Interviewer: An arginine, the last of three in a row, stands out at one end of this site. It belongs to a ketosynthase family 3 (KS3) domain-containing protein from Desulfomarina profundi, and our sequence may be just one domain.

The target: MMIRAMELAMGEGGLVAGDIDYVNAHATGTEQGDIAEAAAISTAVDRAIPVSSLKGHLGHTLGAAGALELIVLLEMLERQEIIPTRNLGSIDPRCAVVDLVGEKRVANLETVLKNNFALGGVNTSLAIRRRTL

The starting 92-residue minibinder: DAEAELRRAAREFARSLKRLLRKLGYRVTRVEIFQEGAILFIRIRIEPDPDSDSDSDYEINPSLEGESSEAVVRYLLAFMRELEELEELLAQ

How do they meet?

Designer: The structures and binding effects are all computed, and none has been tested experimentally. The binder's third strand pairs with the target strand ending at that arginine, R131, while its helices cover a neighboring, largely nonpolar surface.

Interviewer: What does F41L+G66Q+V72R do to the binder?

Designer: It is expected to hurt. F41, on the second strand, rests against the target's L8 and E12, and leucine loses that hold. Q66 finds no lasting partner. R72 forms a salt bridge with target E12, but the binder's R43 loses its own. No single change can be blamed, and the start remains the baseline.

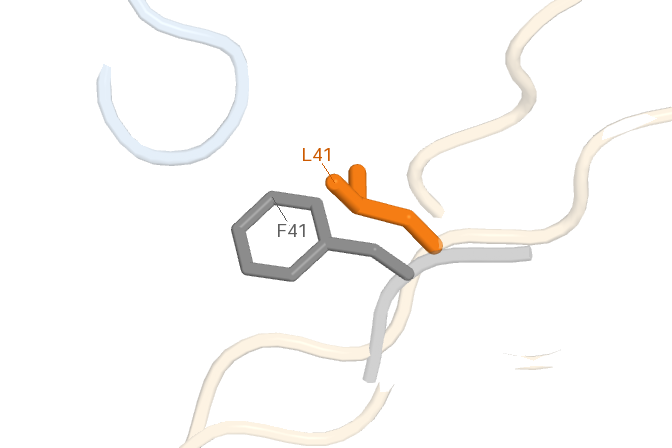
F41L, with the old binder laid onto the new pose and the old side chain gray, the new one orange and no target residue (blue in close-ups) near enough to draw. Each close-up shows one of several predicted models, with close polar atoms joined by dashes; a bond that most other predictions lack is treated as absent in the text.

Interviewer: And Y58T, on the pairing strand?

Designer: This variant is predicted to bind more weakly. Tyrosine lies against the target's L74, L77, E78 and R130 and hydrogen-bonds to E78. Threonine only grazes the area, probably being too short to fill it.

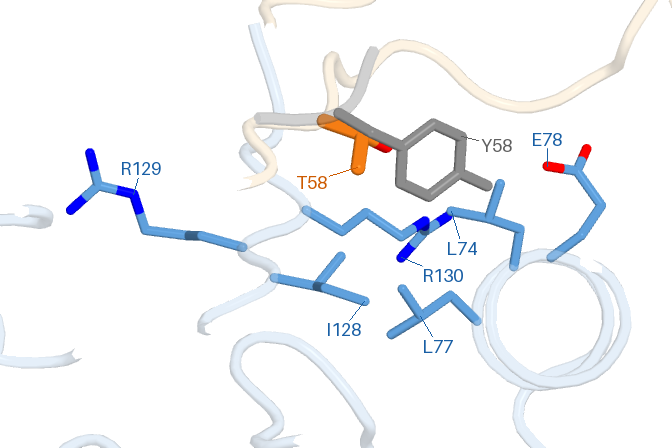
Y58T beside target L74, L77, E78 and R130.

Interviewer: What about E65D, farther along that strand?

Designer: Predicted affinity is about the same, so E65 stays. Aspartate keeps the salt bridge to target R4 and the backbone bond to N123, and also touches L8. Either acid seems able to reach the arginine.

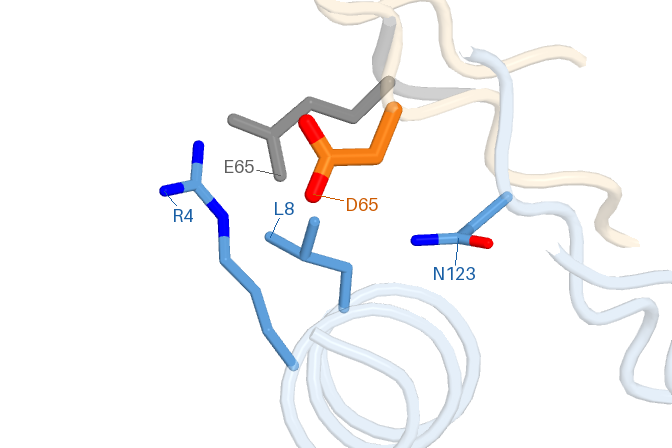
E65D with target R4, L8 and N123.

Interviewer: How does L21A+L24Y+R43M fare?

Designer: It underperforms badly in silico, with no reliable placement on the target. In the baseline, the first helix's L21 brushes target L74 and its L24 sits against I71, while the second strand's R43 binds E12. Lost charge, lost bulk or a crowding tyrosine could each contribute.

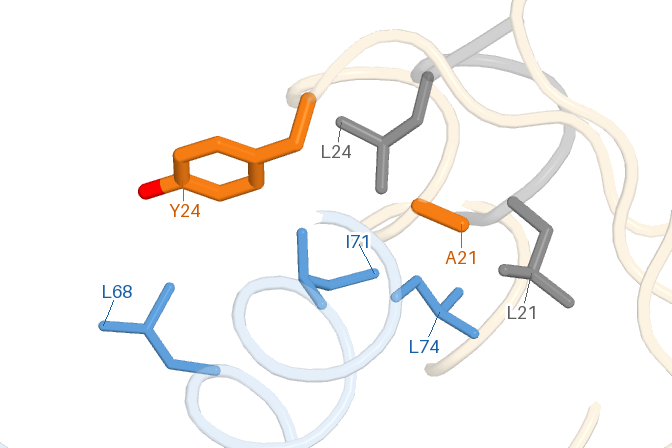
L24Y and L21A near target L68, I71 and L74.

Interviewer: What happens with D57N?

Designer: It is expected to enhance affinity and becomes the baseline. This pairing-strand residue gives up a salt bridge with target R131, but asparagine keeps the backbone pairing, adds a hydrogen bond to R131's backbone and nestles against that residue. The binder's Y58 also reaches target I128. Close fit may matter more here than charge.

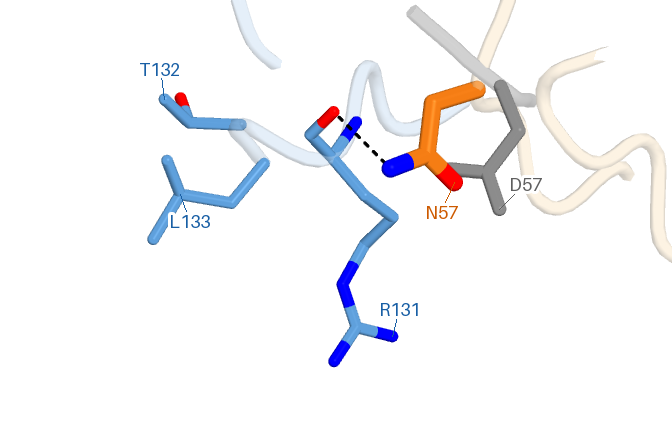
D57N alongside target R131, T132 and L133.

Interviewer: And S63G, in the middle of that strand?

Designer: Binding is predicted to be much weaker. Serine touches the target's L8 and A9 and hydrogen-bonds to A9's backbone. Glycine retains only the pairing with S125, and the binder's E65 loses its bridge to target R4. Those losses may be costly in this particular sequence.

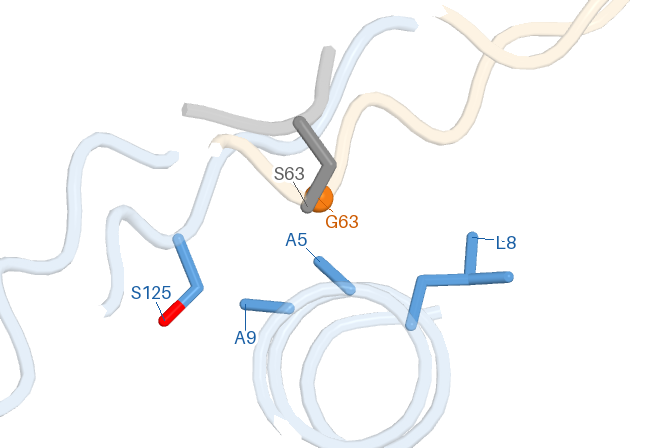
S63G facing target A5, L8, A9 and S125.

Interviewer: What does Y58M+E65W+Y75P give?

Designer: It is expected to hurt severely, and no trustworthy complex emerges. It removes the ring beside target E78, the acid paired with target R4, and the second helix's tyrosine over target L119, V122 and T124. Proline could also disrupt that helix, but the effects can't be separated.

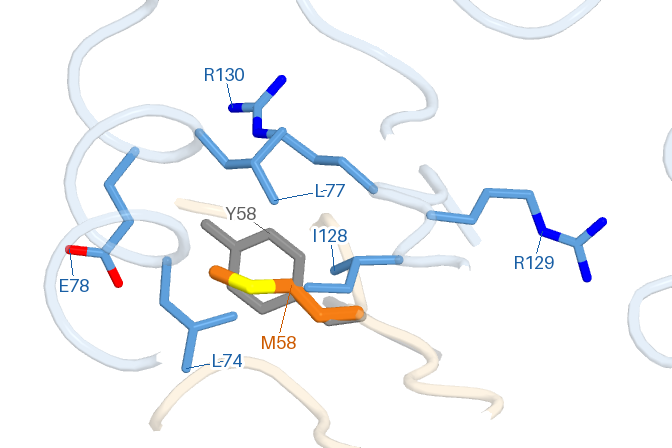
Y58M near target L74, L77, E78 and R130.

Interviewer: What about V72A, in the second helix?

Designer: It is expected to reduce affinity sharply. Valine and alanine both just skim target V122, so local contacts don't explain it. Farther away, the binder's N57 loses its added bond to target R131, and its Y58 no longer leans on E78.

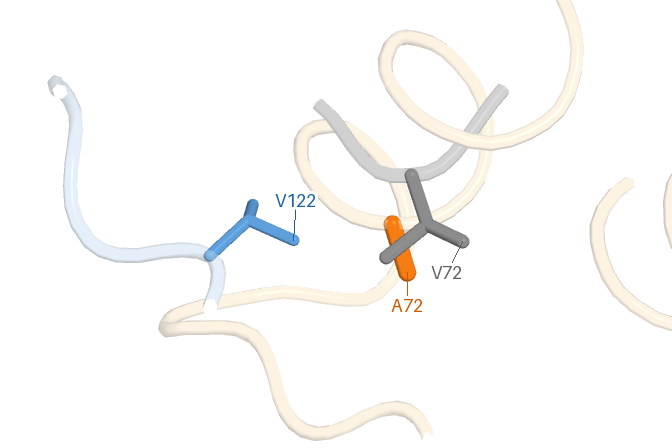
V72A next to target V122.

Interviewer: And R43E, on the second strand?

Designer: The variant underperforms in silico. Arginine forms a salt bridge with target E12, whereas glutamate makes no lasting contact. Placing one acid near another is plausibly unfavorable.

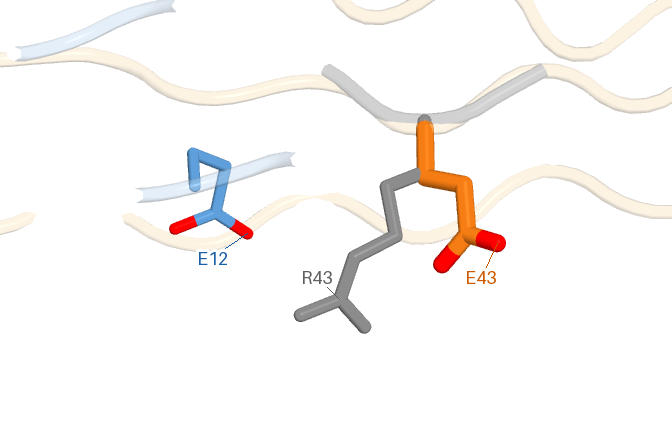
R43E opposite target E12.

Interviewer: What does I60E do?

Designer: It is predicted to bind far more weakly, with no dependable pose. Isoleucine extends from the pairing strand onto the target's L126 and I128. Burying a charge against those hydrocarbon side chains would probably be expensive.

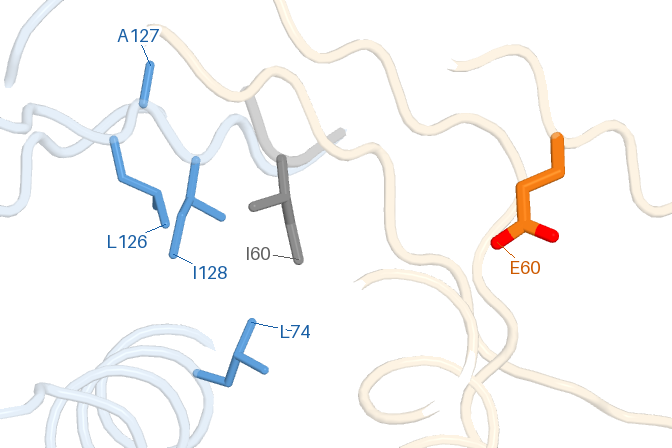
I60E, laid onto the earlier design's pose, with target L74, L126, A127 and I128.

Interviewer: And P62L, two residues along?

Designer: It performs about equally in silico, so the baseline stands. Proline and leucine both rest on target L126. Leucine usually suits a strand better, but that brings no clear advantage here.

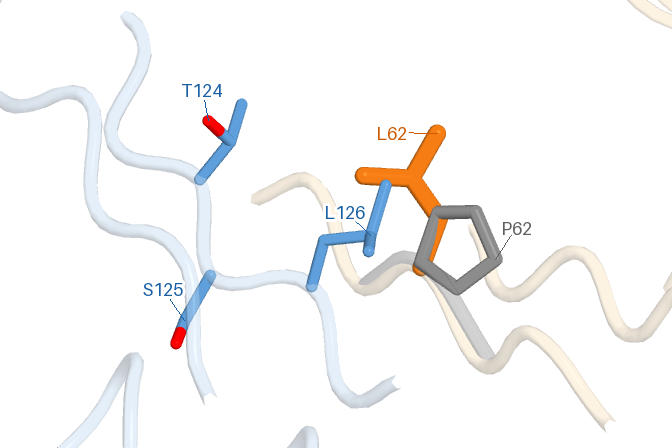
P62L beside target T124, S125 and L126.

Interviewer: How about L20R+Y26R+E82R?

Designer: Together they are expected to hurt greatly. In the first helix, R20 presses against target I71. On the first strand, R26 trades tyrosine's contact with target L74 for a salt bridge to E75. In the second helix, R82 lies on the target's L62, G63 and A64. Charges against nonpolar surface might outweigh the new bridge, though no change is isolated.

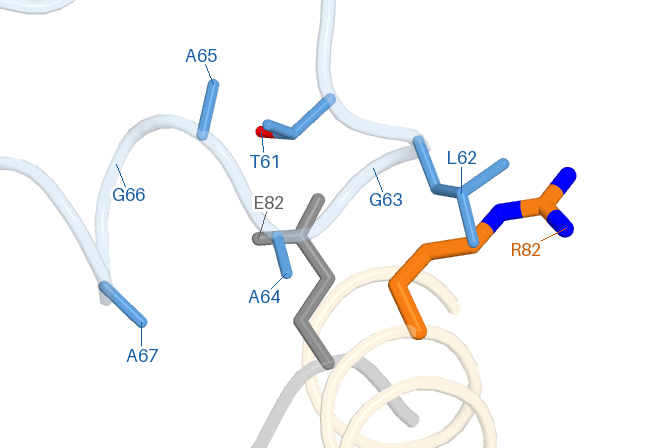
E82R at the target stretch from T61 to A67.

Interviewer: What comes of L24I+P62L+S63G?

Designer: This variant outperforms the baseline in silico and replaces it. The binder's I24 still meets target I71, its L62 meets L126, and its G63 pairs with S125 while giving up serine's contacts. Elsewhere, binder L20 gains contact with target I71, I39 with L8, and Y26 hydrogen-bonds to E78. Alone, S63G is strongly unfavorable and P62L neutral, so the changes may depend on one another. None earns individual credit.

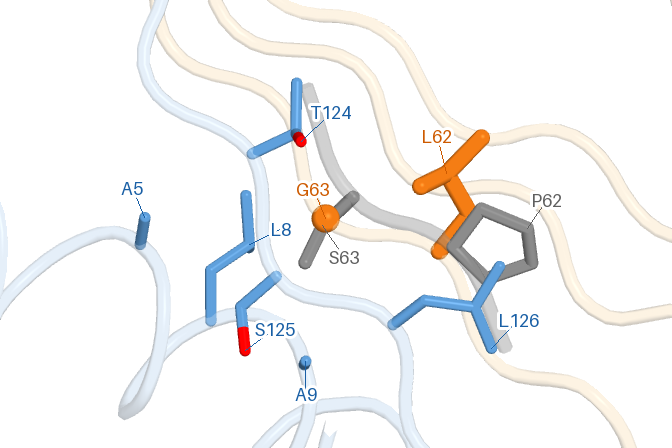
S63G and P62L with target L8, A9, T124, S125 and L126.

Interviewer: And N57P on that background?

Designer: Little change in affinity is expected, and N57 stays. Proline preserves the backbone bond to target R131 and the contacts with R131 and L133. That suggests this end of the strand needs no polar side chain.

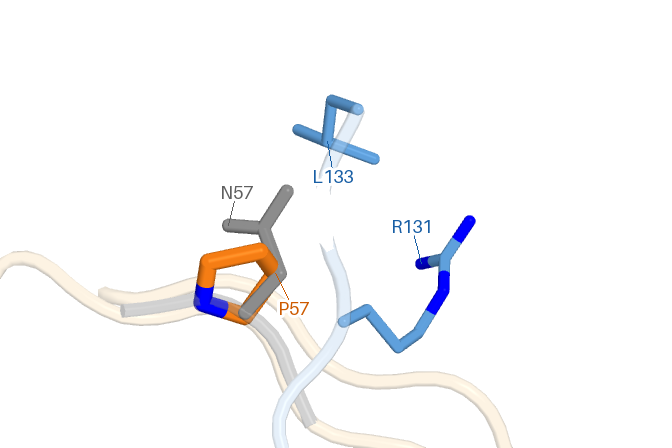
N57P against target R131 and L133.

Interviewer: What about Y75F+E82W+L83Y, all in the second helix?

Designer: They are expected to reduce affinity. F75 keeps most of tyrosine's packing but lacks its hydrogen bond to target T124. W82 touches the target's A64, A67 and L68 but loses glutamate's bonds to the backbone of G66 and A67. Y83 loses leucine's contact with target A67. Extra aromatic bulk apparently doesn't make up for these losses.

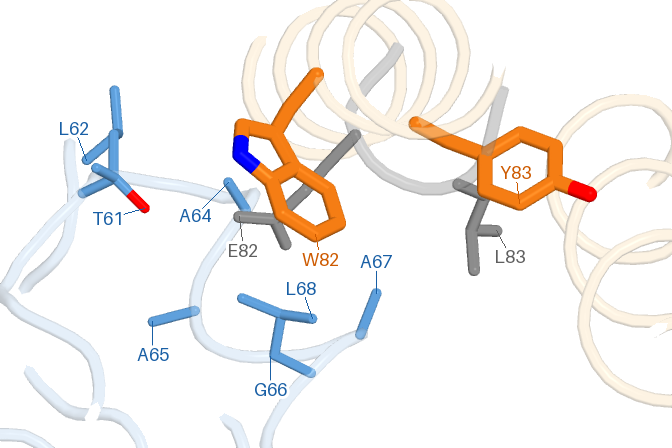
E82W and L83Y near target A64, G66, A67 and L68.

Interviewer: What does V72A do in the current baseline?

Designer: Here it is predicted to bind more tightly, and it is carried forward. Alanine still only skims target V122, but the binder's L17 now reaches target L70 and its L62 reaches T124. The smaller residue may let this version settle differently. Given its steep penalty earlier, the effect seems to depend on the surrounding sequence.

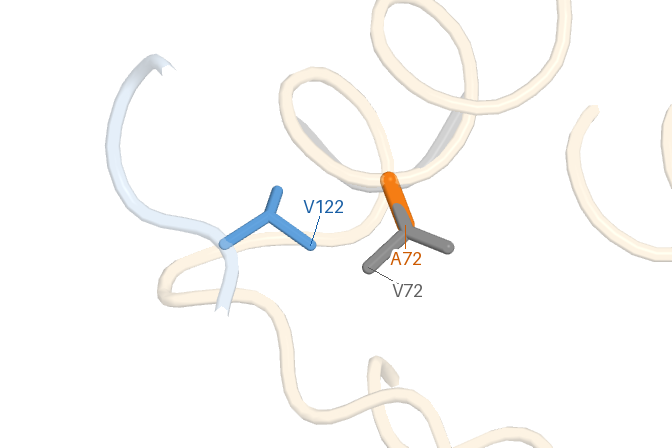
V72A close to target V122.

Interviewer: And R43P+L62E+E82N?

Designer: That combination underperforms in silico. P43 loses arginine's bond to the backbone of target E12. E62 hardly engages the target's T124 and L126, where leucine fits closely. N82 touches target G63 and A64 but lacks glutamate's backbone hydrogen bonds. Any of these could matter.

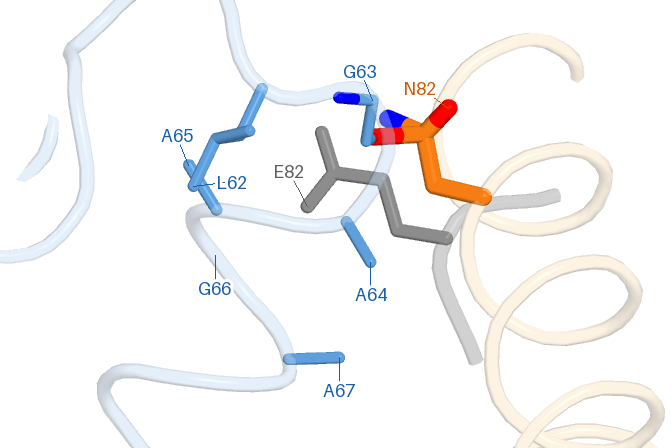
E82N beside the target stretch from L62 to A67.

Interviewer: How does F79I, in the second helix, compare?

Designer: Weaker binding is predicted. Phenylalanine covers the target's A65 and A67, while isoleucine touches G63 instead, and the binder's L17 and L62 lose their recent gains. A broad ring probably covers these small residues better than a branched chain.

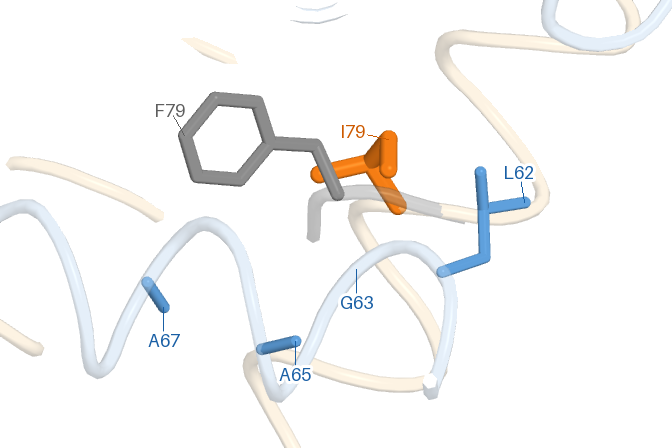
F79I with target L62, G63, A65 and A67.

Interviewer: And E82I?

Designer: It is expected to hurt substantially. Glutamate hydrogen-bonds to the target backbone from A64 through A67, where a loop enters a helix. Isoleucine touches target G63 and A64 but cannot make those bonds, and binder Y75 loses its bond to T124. Exposed backbone NH groups at a helix start often welcome a carboxylate, which would fit the poorer variants containing arginine, tryptophan or asparagine here.

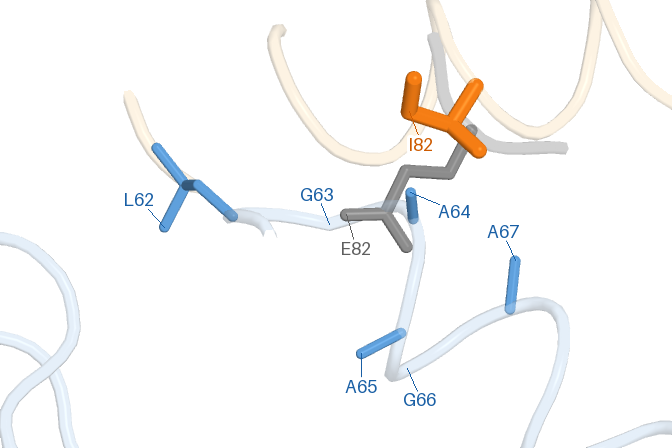
E82I facing target G63, A64, A65, G66 and A67.

Interviewer: Which design comes out best overall?

Designer: The one carrying L24I+D57N+P62L+S63G+V72A. It is predicted to bind much more tightly than the start, with a confidently modeled interface.

Its sequence: DAEAELRRAAREFARSLKRLLRKIGYRVTRVEIFQEGAILFIRIRIEPDPDSDSDSNYEINLGLEGESSEAAVRYLLAFMRELEELEELLAQ

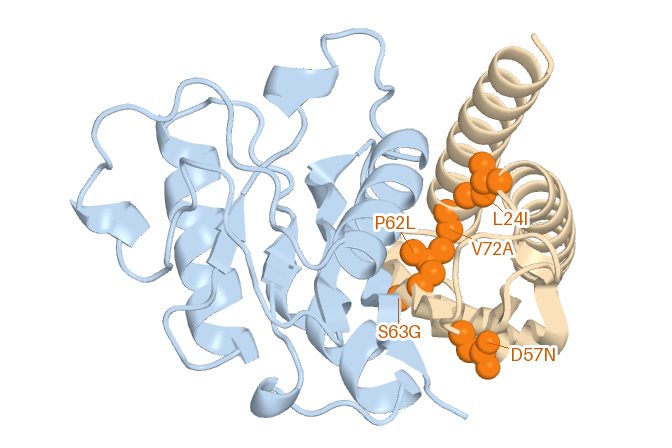
The final complex, with the target pale blue, the binder pale orange and side chains that differ from the start as orange spheres.

Interviewer: So what does this target want from a binder?

Designer: The predictions favor a strand paired along the target from N123 to R131. On it, they favor a large aromatic at binder position 58, with a hydroxyl for target E78, and nonpolar residues at 60 and 62 over target L126 and its neighbors. Either acid at 65 suits target R4, while uncharged residues serve at 57. On the adjacent strand, arginine at 43 suits target E12.

From the helices, they favor nonpolar contact with target I71, tyrosine at binder position 75, phenylalanine at 79 and glutamate at 82 for the target's exposed backbone. They disfavor acids at 43 or 60, shrinking 58 and making 82 hydrophobic. Glycine at 63 and alanine at 72 are favored only in the right company, so each needs judging within the whole sequence.